Minibinder variants against a YgjP-like metallopeptidase domain

The target was a YgjP-like metallopeptidase domain-containing protein from unclassified Desulfobacteraceae.

Target sequence: MRQSQTIDFKEIGPVYFERSFRAKRLNISIRAPGKVRVGVPQTVTLDQAKIFVRCHIEWIQKHLNRLHKEAALPRPSNILNTLEKLAAEEKITKRVNDLAKRYGFAFNKLTIRSQKTKWGSCSSKNNLSLNMKLARLPQELMDYVIVHELVHTRIKNHSREFWSELEKYMPDARLKDSELNKYNLRLL

Starting binder: SREELEDILEELERLEARLIKQLKDGKGYPKSTIATIRRRLKKVRELIKIIKAILDNDKVIRPEA

The predicted pose of the binder on its target:
């Protein structure tokens, strides 16, 4: 037998046979994306190794099929992106409910969106829409946007009355509004 | 890498715990809020299953012989 050799089997495709000076027994290893390797001890002939593979065809097929199915799994970067989205949504949702309870606000529905132009909005029916990127702001600025939209459940414009109401909960609301302008939503 | 996958799994498990706590603490929340938290929890659990499956896929498989 040569030091290494690849032999095709009808049921399972190419199998890489390699002499292994350290191996005491024939062994089959299967690695992603579906490479089948057989370690062949020095005392074992290639014909014996081929018989060993034939005796384990079903086992090899089962594990190749499992690897094929699992190769369709999402990439880790896609999972991380989804995790980051879910974590941001959790953080913002929790804070909205905490502040609404603390200050005695009610709202109809909360939606967390990915928008390039707005930090938040409140509809005439008190449906809140908040930007997912709020989770990237300092806590006090995130709180400012949330309370701003909660006050809109009572006052639908940016009148003096709106700012007076907002300042009851956040006395430095105008300073926070100015600080928020330093953050470019499109660049986040 | 396997280390990156394990870090992601740990973060997912922490998020799962926070969502469960929100459901416990939020018994007075509107039905729509409860439904949203439950939907996110279901999605997090699905991702946990997926990443555990990816981690199992990296194992070297050998028969006993």
């Amino acid at each position: 037998m040569r030091q290494s050799q690849t032999i095709d089997f009808k049921e399972i495709g190419p199998v890489y046979f390699e002499r292994s000076f350290r191996a005491k027994r024939l062994n089959i290893s299967i690695r992603a994306p579906g490479k089948v390797r057989v370690g062949v001890p020095q005392t074992v002939t290639l014909d014996q190794a081929k018989i060993f593979v034939r005796c384990h065809i079903e086992w090899i097929q089962k594990h190749l099929n499992r690897l094929h199915k699992e190769a369709a799994l999402p990439r880790p970067s896609n999972i991380l992106n989804t995790l980051e989205k879910l974590a941001a949504e959790e953080k913002i949702t929790k804070r909205v409910n905490d502040l609404a309870k603390r200050y005695g606000f009610a709202f109809n529905k909360l939606t967390i969106r990915s928008q390039k132009t707005k930090w938040g909005s409140c509809s005439s029916k008190n449906n809140l829409s908040l930007n997912m990127k709020l989770a990237r702001l300092p806590q006090e600025l995130m709180d400012y946007v949330i309370v701003h939209e909660l006050v809109h459940t009572r006052i639908k414009n940016h009148s003096r009355e709106f700012w007076s109401e907002l300042e009851k909960y956040m006395p430095d609301a105008r300073l926070k509004d100015s600080e928020l302008n330093k953050y470019n939503l499109r660049l986040l | 890498s396997r280390e990156e996958l394990e870090d992601i799994l740990e973060e997912l498990e922490r998020l799962e715990a926070r969502l469960i706590k929100q459901l416990k603490d939020g018994k007075g929340y509107p039905k729509s809020t409860i439904a949203t938290i439950r939907r996110r929890l279901k999605k997090v659990r699905e991702l946990i299953k997926i990443i555990k499956a990816i981690l199992d896929n990296d194992k070297v498989i050998r028969p006993e012989a």

Every structure and binding outcome here was predicted by computation, and none was measured.

The first variant logged was I to V at position 50 of the binder. Predicted affinity for the target was maintained. Valine, one carbon shorter, still rested against the target's P74. The starting design remained the template, meaning the best design so far and the basis for the next variant.

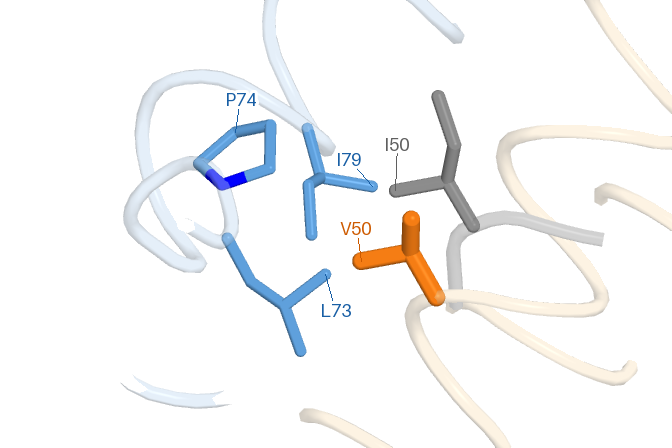
I to V at position 50 near target L73, P74 and I79, with the old side chain gray, the new one orange and target residues blue. The close-ups each come from a single predicted structure, whose polar contacts are dashed; a bond that most other predictions lack is treated as absent in the text.

The variant with E to M at position 11 was predicted to bind about the same. Methionine lay against target L83 as glutamate had, and binder Q22 picked up a contact with target K94. A greasier neighbor for L83 brought no evident benefit, and the swap was not kept.

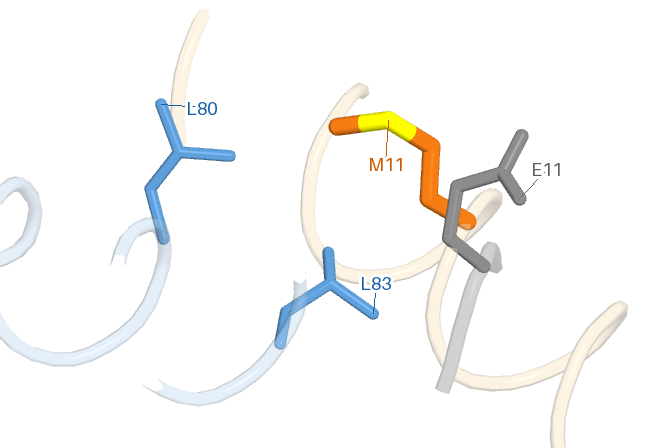
E to M at position 11, with target L80 and L83.

With I to T at position 8, the binder's modelled grip was weaker. Isoleucine in the first helix had nestled against target L80, whereas the smaller, polar threonine only grazed I79, L80 and L83. Binder E11 and I54 also lost their contacts. This greasy patch probably needed a larger nonpolar partner, and the template stood.

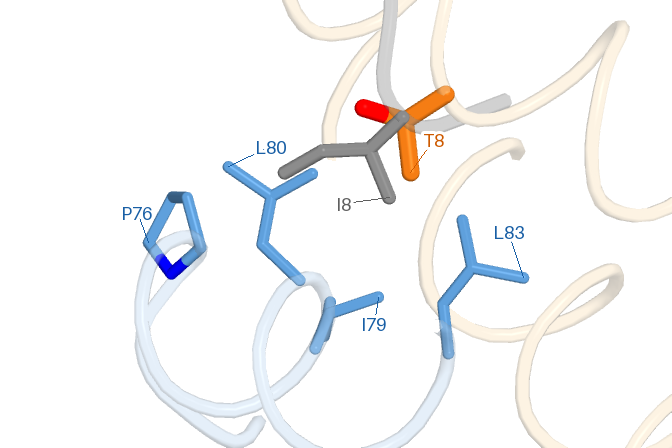
I to T at position 8, with target P76, I79, L80 and L83.

After a swap of L to M at position 15, the complex was predicted to form far less readily. Leucine had covered target L86, A87 and E90, while methionine traded E90 for L83. Binder R18, Y29 and R40 each lost a contact too. The branched shape of leucine may have seated the helix in a way that flexible methionine could not, and leucine stayed.

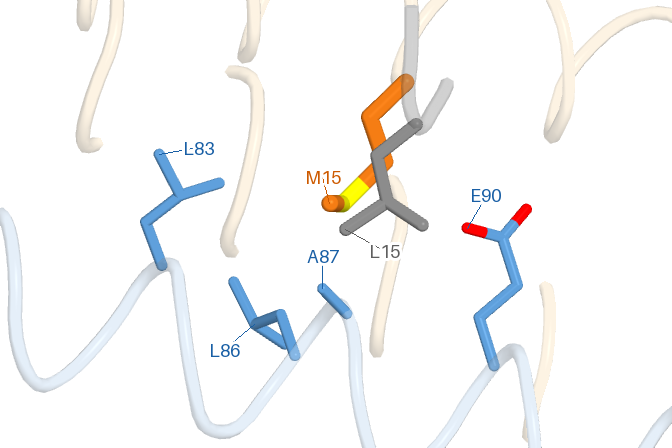
L to M at position 15, with target L83, L86, A87 and E90.

The call for N to Y at position 57 was that predicted binding was flat. This loop residue had touched target E70, and the ring also reached A32 and L67, while binder E11 slipped off target L83. The broader coverage yielded no net gain, so the template was unchanged.

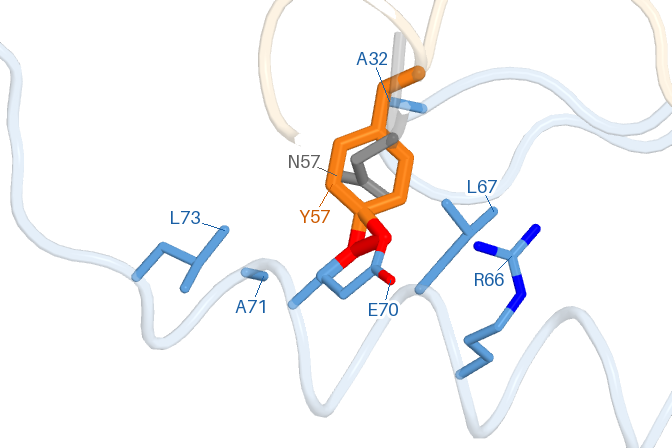
N to Y at position 57, with target A32, R66, L67, E70, A71 and L73.

The binder bearing L to R at position 47 underperformed the template by a wide margin in the prediction. Leucine in the second helix had sat against target T82. The variant could not be placed reliably, so its contacts were unknown, but a long, charged side chain plausibly suited this largely nonpolar surface poorly. The swap was dropped.

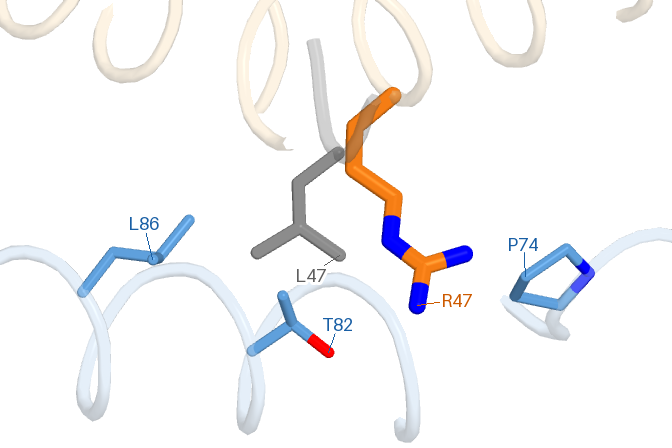
L to R at position 47, with target P74, T82 and L86.

Two swaps were logged together, I to T at position 54 and N to Q at position 57. Computed affinity held steady. Threonine merely brushed target L73, where isoleucine had made firm contact, and glutamine stayed against E70. Binder E64 gained a salt bridge to target R25. Either these positions were forgiving or the effects cancelled, and neither swap was kept.

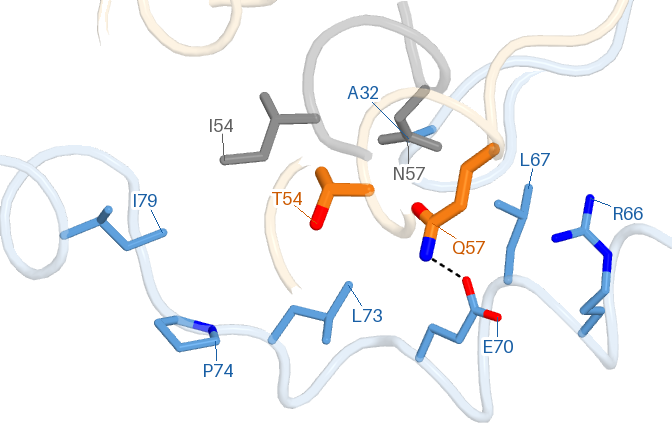
N to Q at position 57 and I to T at position 54, with target residues including E70 and L73.

The variant combining T to L at position 33 with L to R at position 47 was predicted to bind much worse. T33 had skimmed target N97 and L47 had met T82, but the new complex was too uncertain to read. Arginine at 47 had been very costly alone, so little could be learned about position 33. Both were dropped.

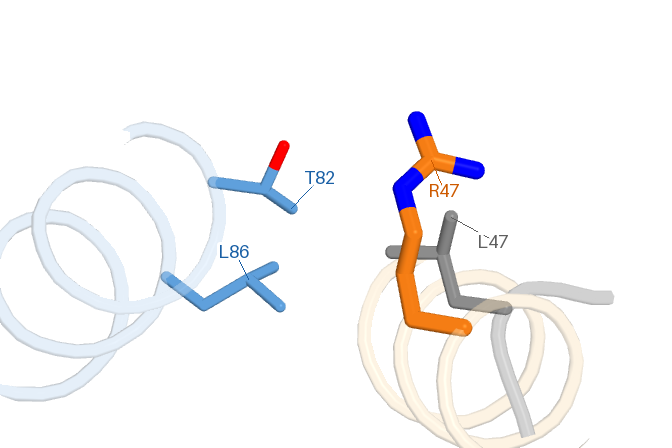
L to R at position 47, with target T82 and L86.

With L to A at position 12 and R to W at position 40, the modelled grip was about the same. Alanine still touched target L83. Arginine had leaned on target L86 and E89, with a salt bridge to E89 and a hydrogen bond to T93. Tryptophan gave up both bonds but spread over L86, E89, E90 and T93. Its broad face may have compensated, though the pairing obscured each swap's share. The template stood.

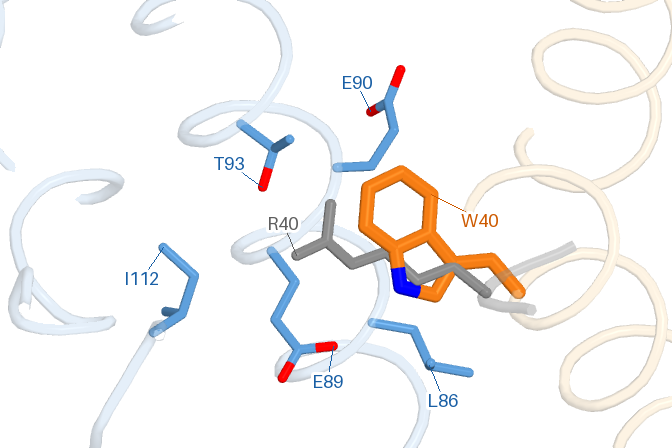
R to W at position 40, with target L86, E89, E90, T93 and I112.

When the binder underwent N to G at position 57, the complex was expected to form as readily as before. Glycine had only faint contact with target R66, L67 and E70, and binder L47 newly met target I79. The asparagine side chain seemed to contribute little, but the template retained it.

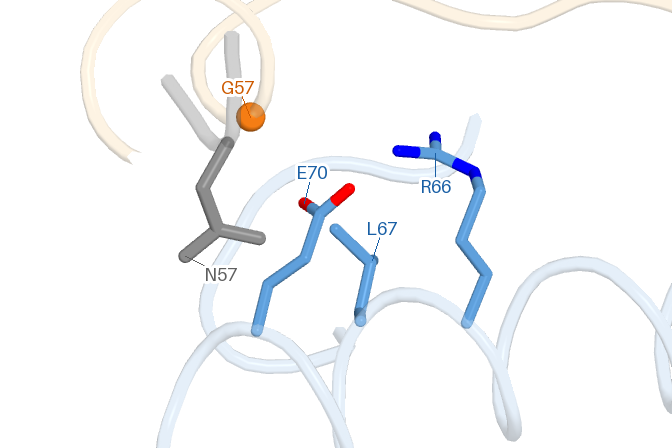
N to G at position 57, with target R66, L67 and E70.

For R to K at position 40, predicted binding was down. Lysine preserved the contact with target L86 and the salt bridge to E89, but lost the hydrogen bond to T93. Arginine and tryptophan had both reached T93, which suggested that positive charge alone was not enough here. Arginine stayed.

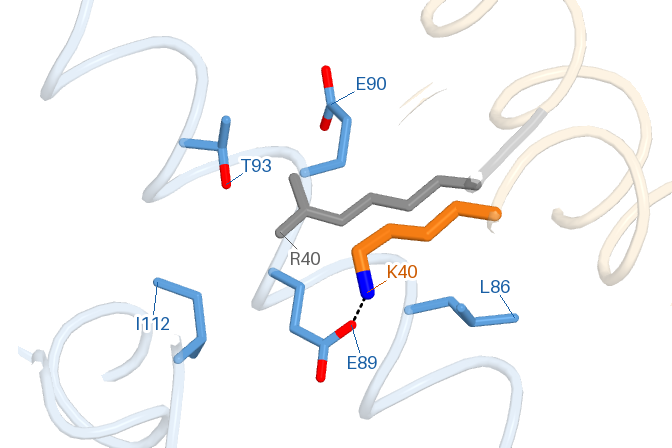
R to K at position 40, with target L86, E89, E90, T93 and I112.

The binder bearing K to L at position 43 was computed to underperform the template. Both side chains lay against target L86, so the contacts did not explain the drop. The swap was set aside.

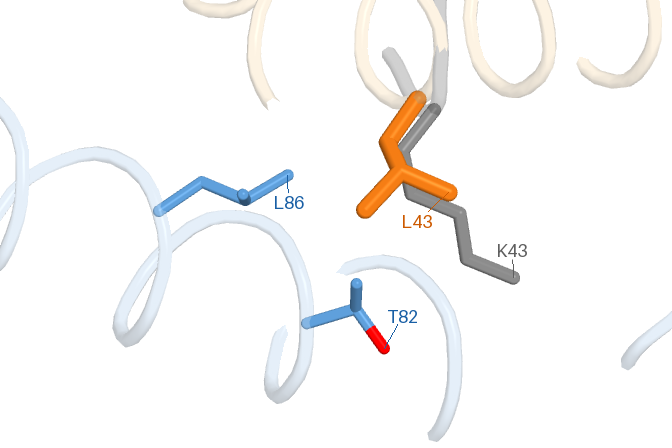
K to L at position 43, with target T82 and L86.

The next swap logged was T to K at position 36. Predicted affinity improved. Threonine in the second helix had made no consistent contact, whereas lysine hydrogen bonded to the backbone of target L110 and to T111. Its length probably let it reach polar groups on this strand. Binder I37 also met target T93, and binder E64 met F52. This variant became the template.

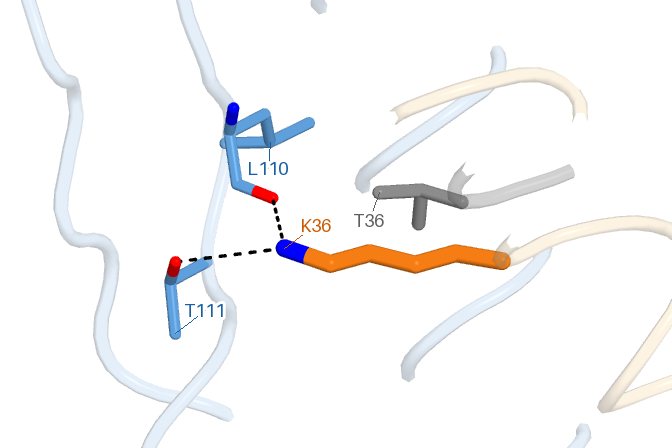
T to K at position 36, with target L110 and T111.

The variant with L to V at position 47 and I to V at position 50 was predicted to bind far worse. V47 only grazed target I79 and T82, losing leucine's firm contact with T82, and V50 kept L73 but lost P74. Valine at 50 had been neutral on the earlier template, so suspicion fell on position 47, or on shortening both neighbors at once. Neither was kept.

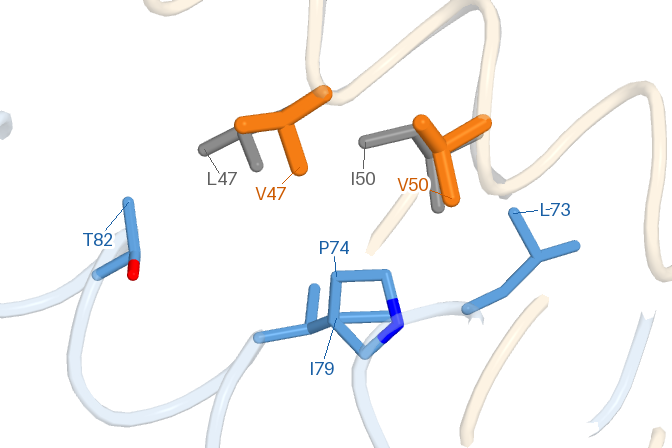
I to V at position 50 and L to V at position 47 near target L73, P74, I79 and T82, with the old binder overlaid on the new pose.

With N to I at position 57, the computed grip was about the same. In this template asparagine only brushed target L67, while isoleucine settled against E70, and contacts shifted along the binder's tail. The position again appeared indifferent to side-chain chemistry, and the swap was left out.

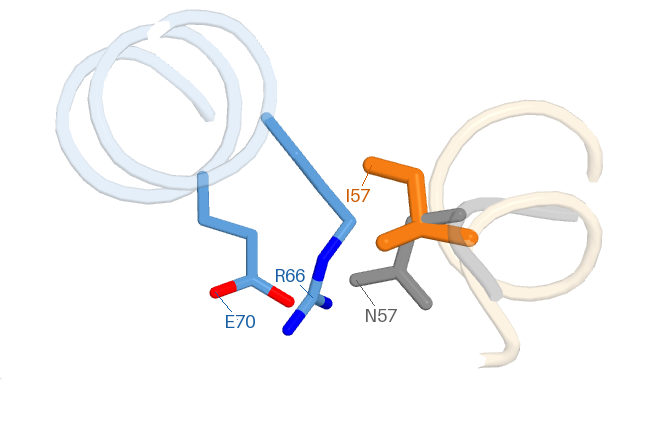
N to I at position 57 near target R66 and E70, with the old binder overlaid on the new pose.

After Y to N at position 29 and I to N at position 61, the complex was predicted to form much less readily. N29 lost the ring's contact with target N97. I61 had lightly touched target I28, S29 and W59, and N61 instead made a backbone hydrogen bond with W59. Binder Q22 lost its hydrogen bond to the target E90 backbone, and binder K36 its bond to T111. Losing bulk in either loop could have been responsible, and both swaps were dropped.

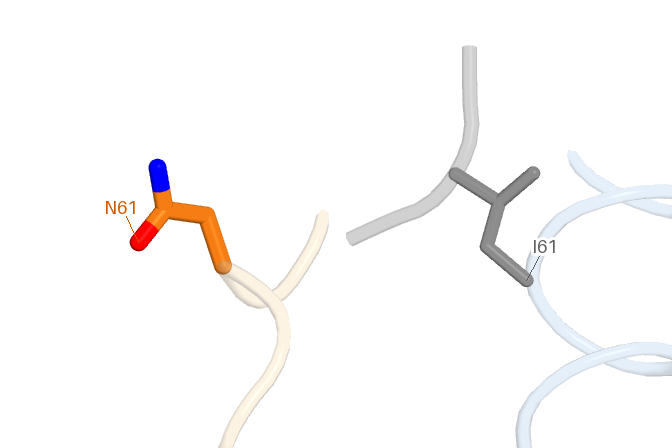
I to N at position 61, with the old binder overlaid on the new pose and no target residue near enough to draw.

The call for Y to W at position 29 was that predicted binding was up. Both rings rested on target N97, and the only other difference was that binder E64 left target F52. The larger ring may have covered the target helix better, though the contacts did not establish this. The variant became the template, with K36 retained.

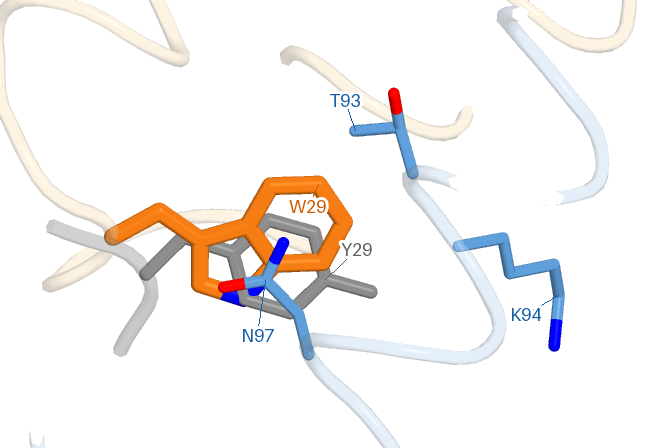
Y to W at position 29, with target T93, K94 and N97.

The binder bearing Q to N at position 22 and S to D at position 32 outperformed the template in the prediction. The shorter asparagine kept a hydrogen bond to target E90 but gave up glutamine's packing and its bond to the backbone. Serine had only skimmed target N108 and K109, whereas aspartate lay against K109. Opposite charges may have helped, but neither swap was tested alone. Both were carried forward.

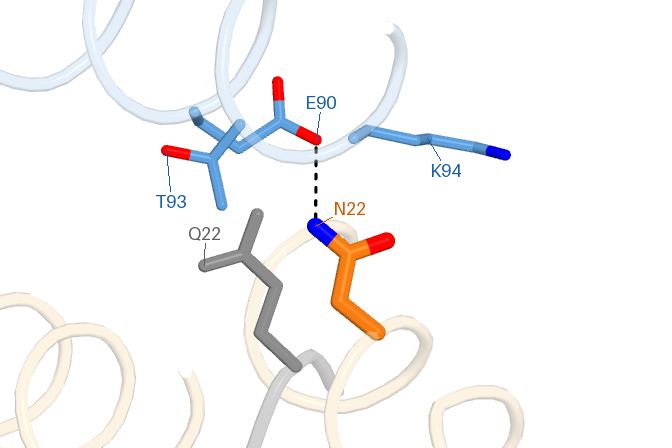
Q to N at position 22, with target E90, T93 and K94.

That variant was the best overall and was predicted to bind far better than the start, with a confidently modelled interface. It carried Q to N at position 22, Y to W at position 29, S to D at position 32 and T to K at position 36.

Final binder: SREELEDILEELERLEARLIKNLKDGKGWPKDTIAKIRRRLKKVRELIKIIKAILDNDKVIRPEA

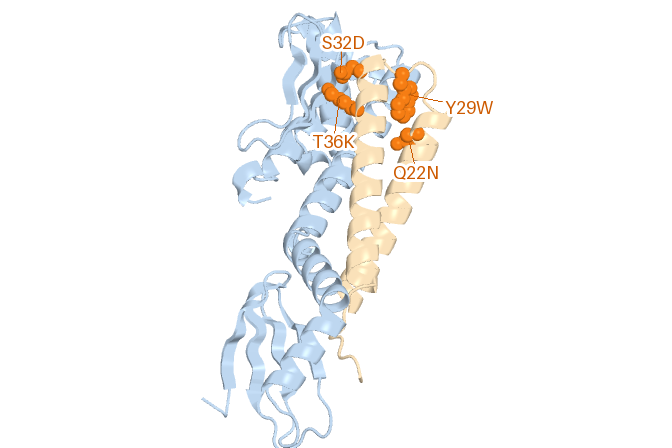
The final complex, with the target pale blue, the binder pale orange and side chains that differ from the start as orange spheres.

Against this target, the predictions favored branched, nonpolar side chains along the helical surface from I79 to A87: isoleucine at binder position 8 and leucine at 15 and 47. Beside that core, they favored lysine at 43 and a side chain at 40 that reached target T93, as arginine did while pairing with E89. The gains came around the turn between the binder's helices, from lysine at 36 reaching the target's L110 and T111 strand, tryptophan at 29 over N97, and N22 and D32 as a pair, facing E90 and K109.

The predictions disfavored threonine at 8, methionine at 15, lysine at 40, leucine at 43 and arginine at 47, as well as paired valines at 47 and 50 and paired asparagines at 29 and 61. Position 57 tolerated every side chain tried, but none offered a predicted gain.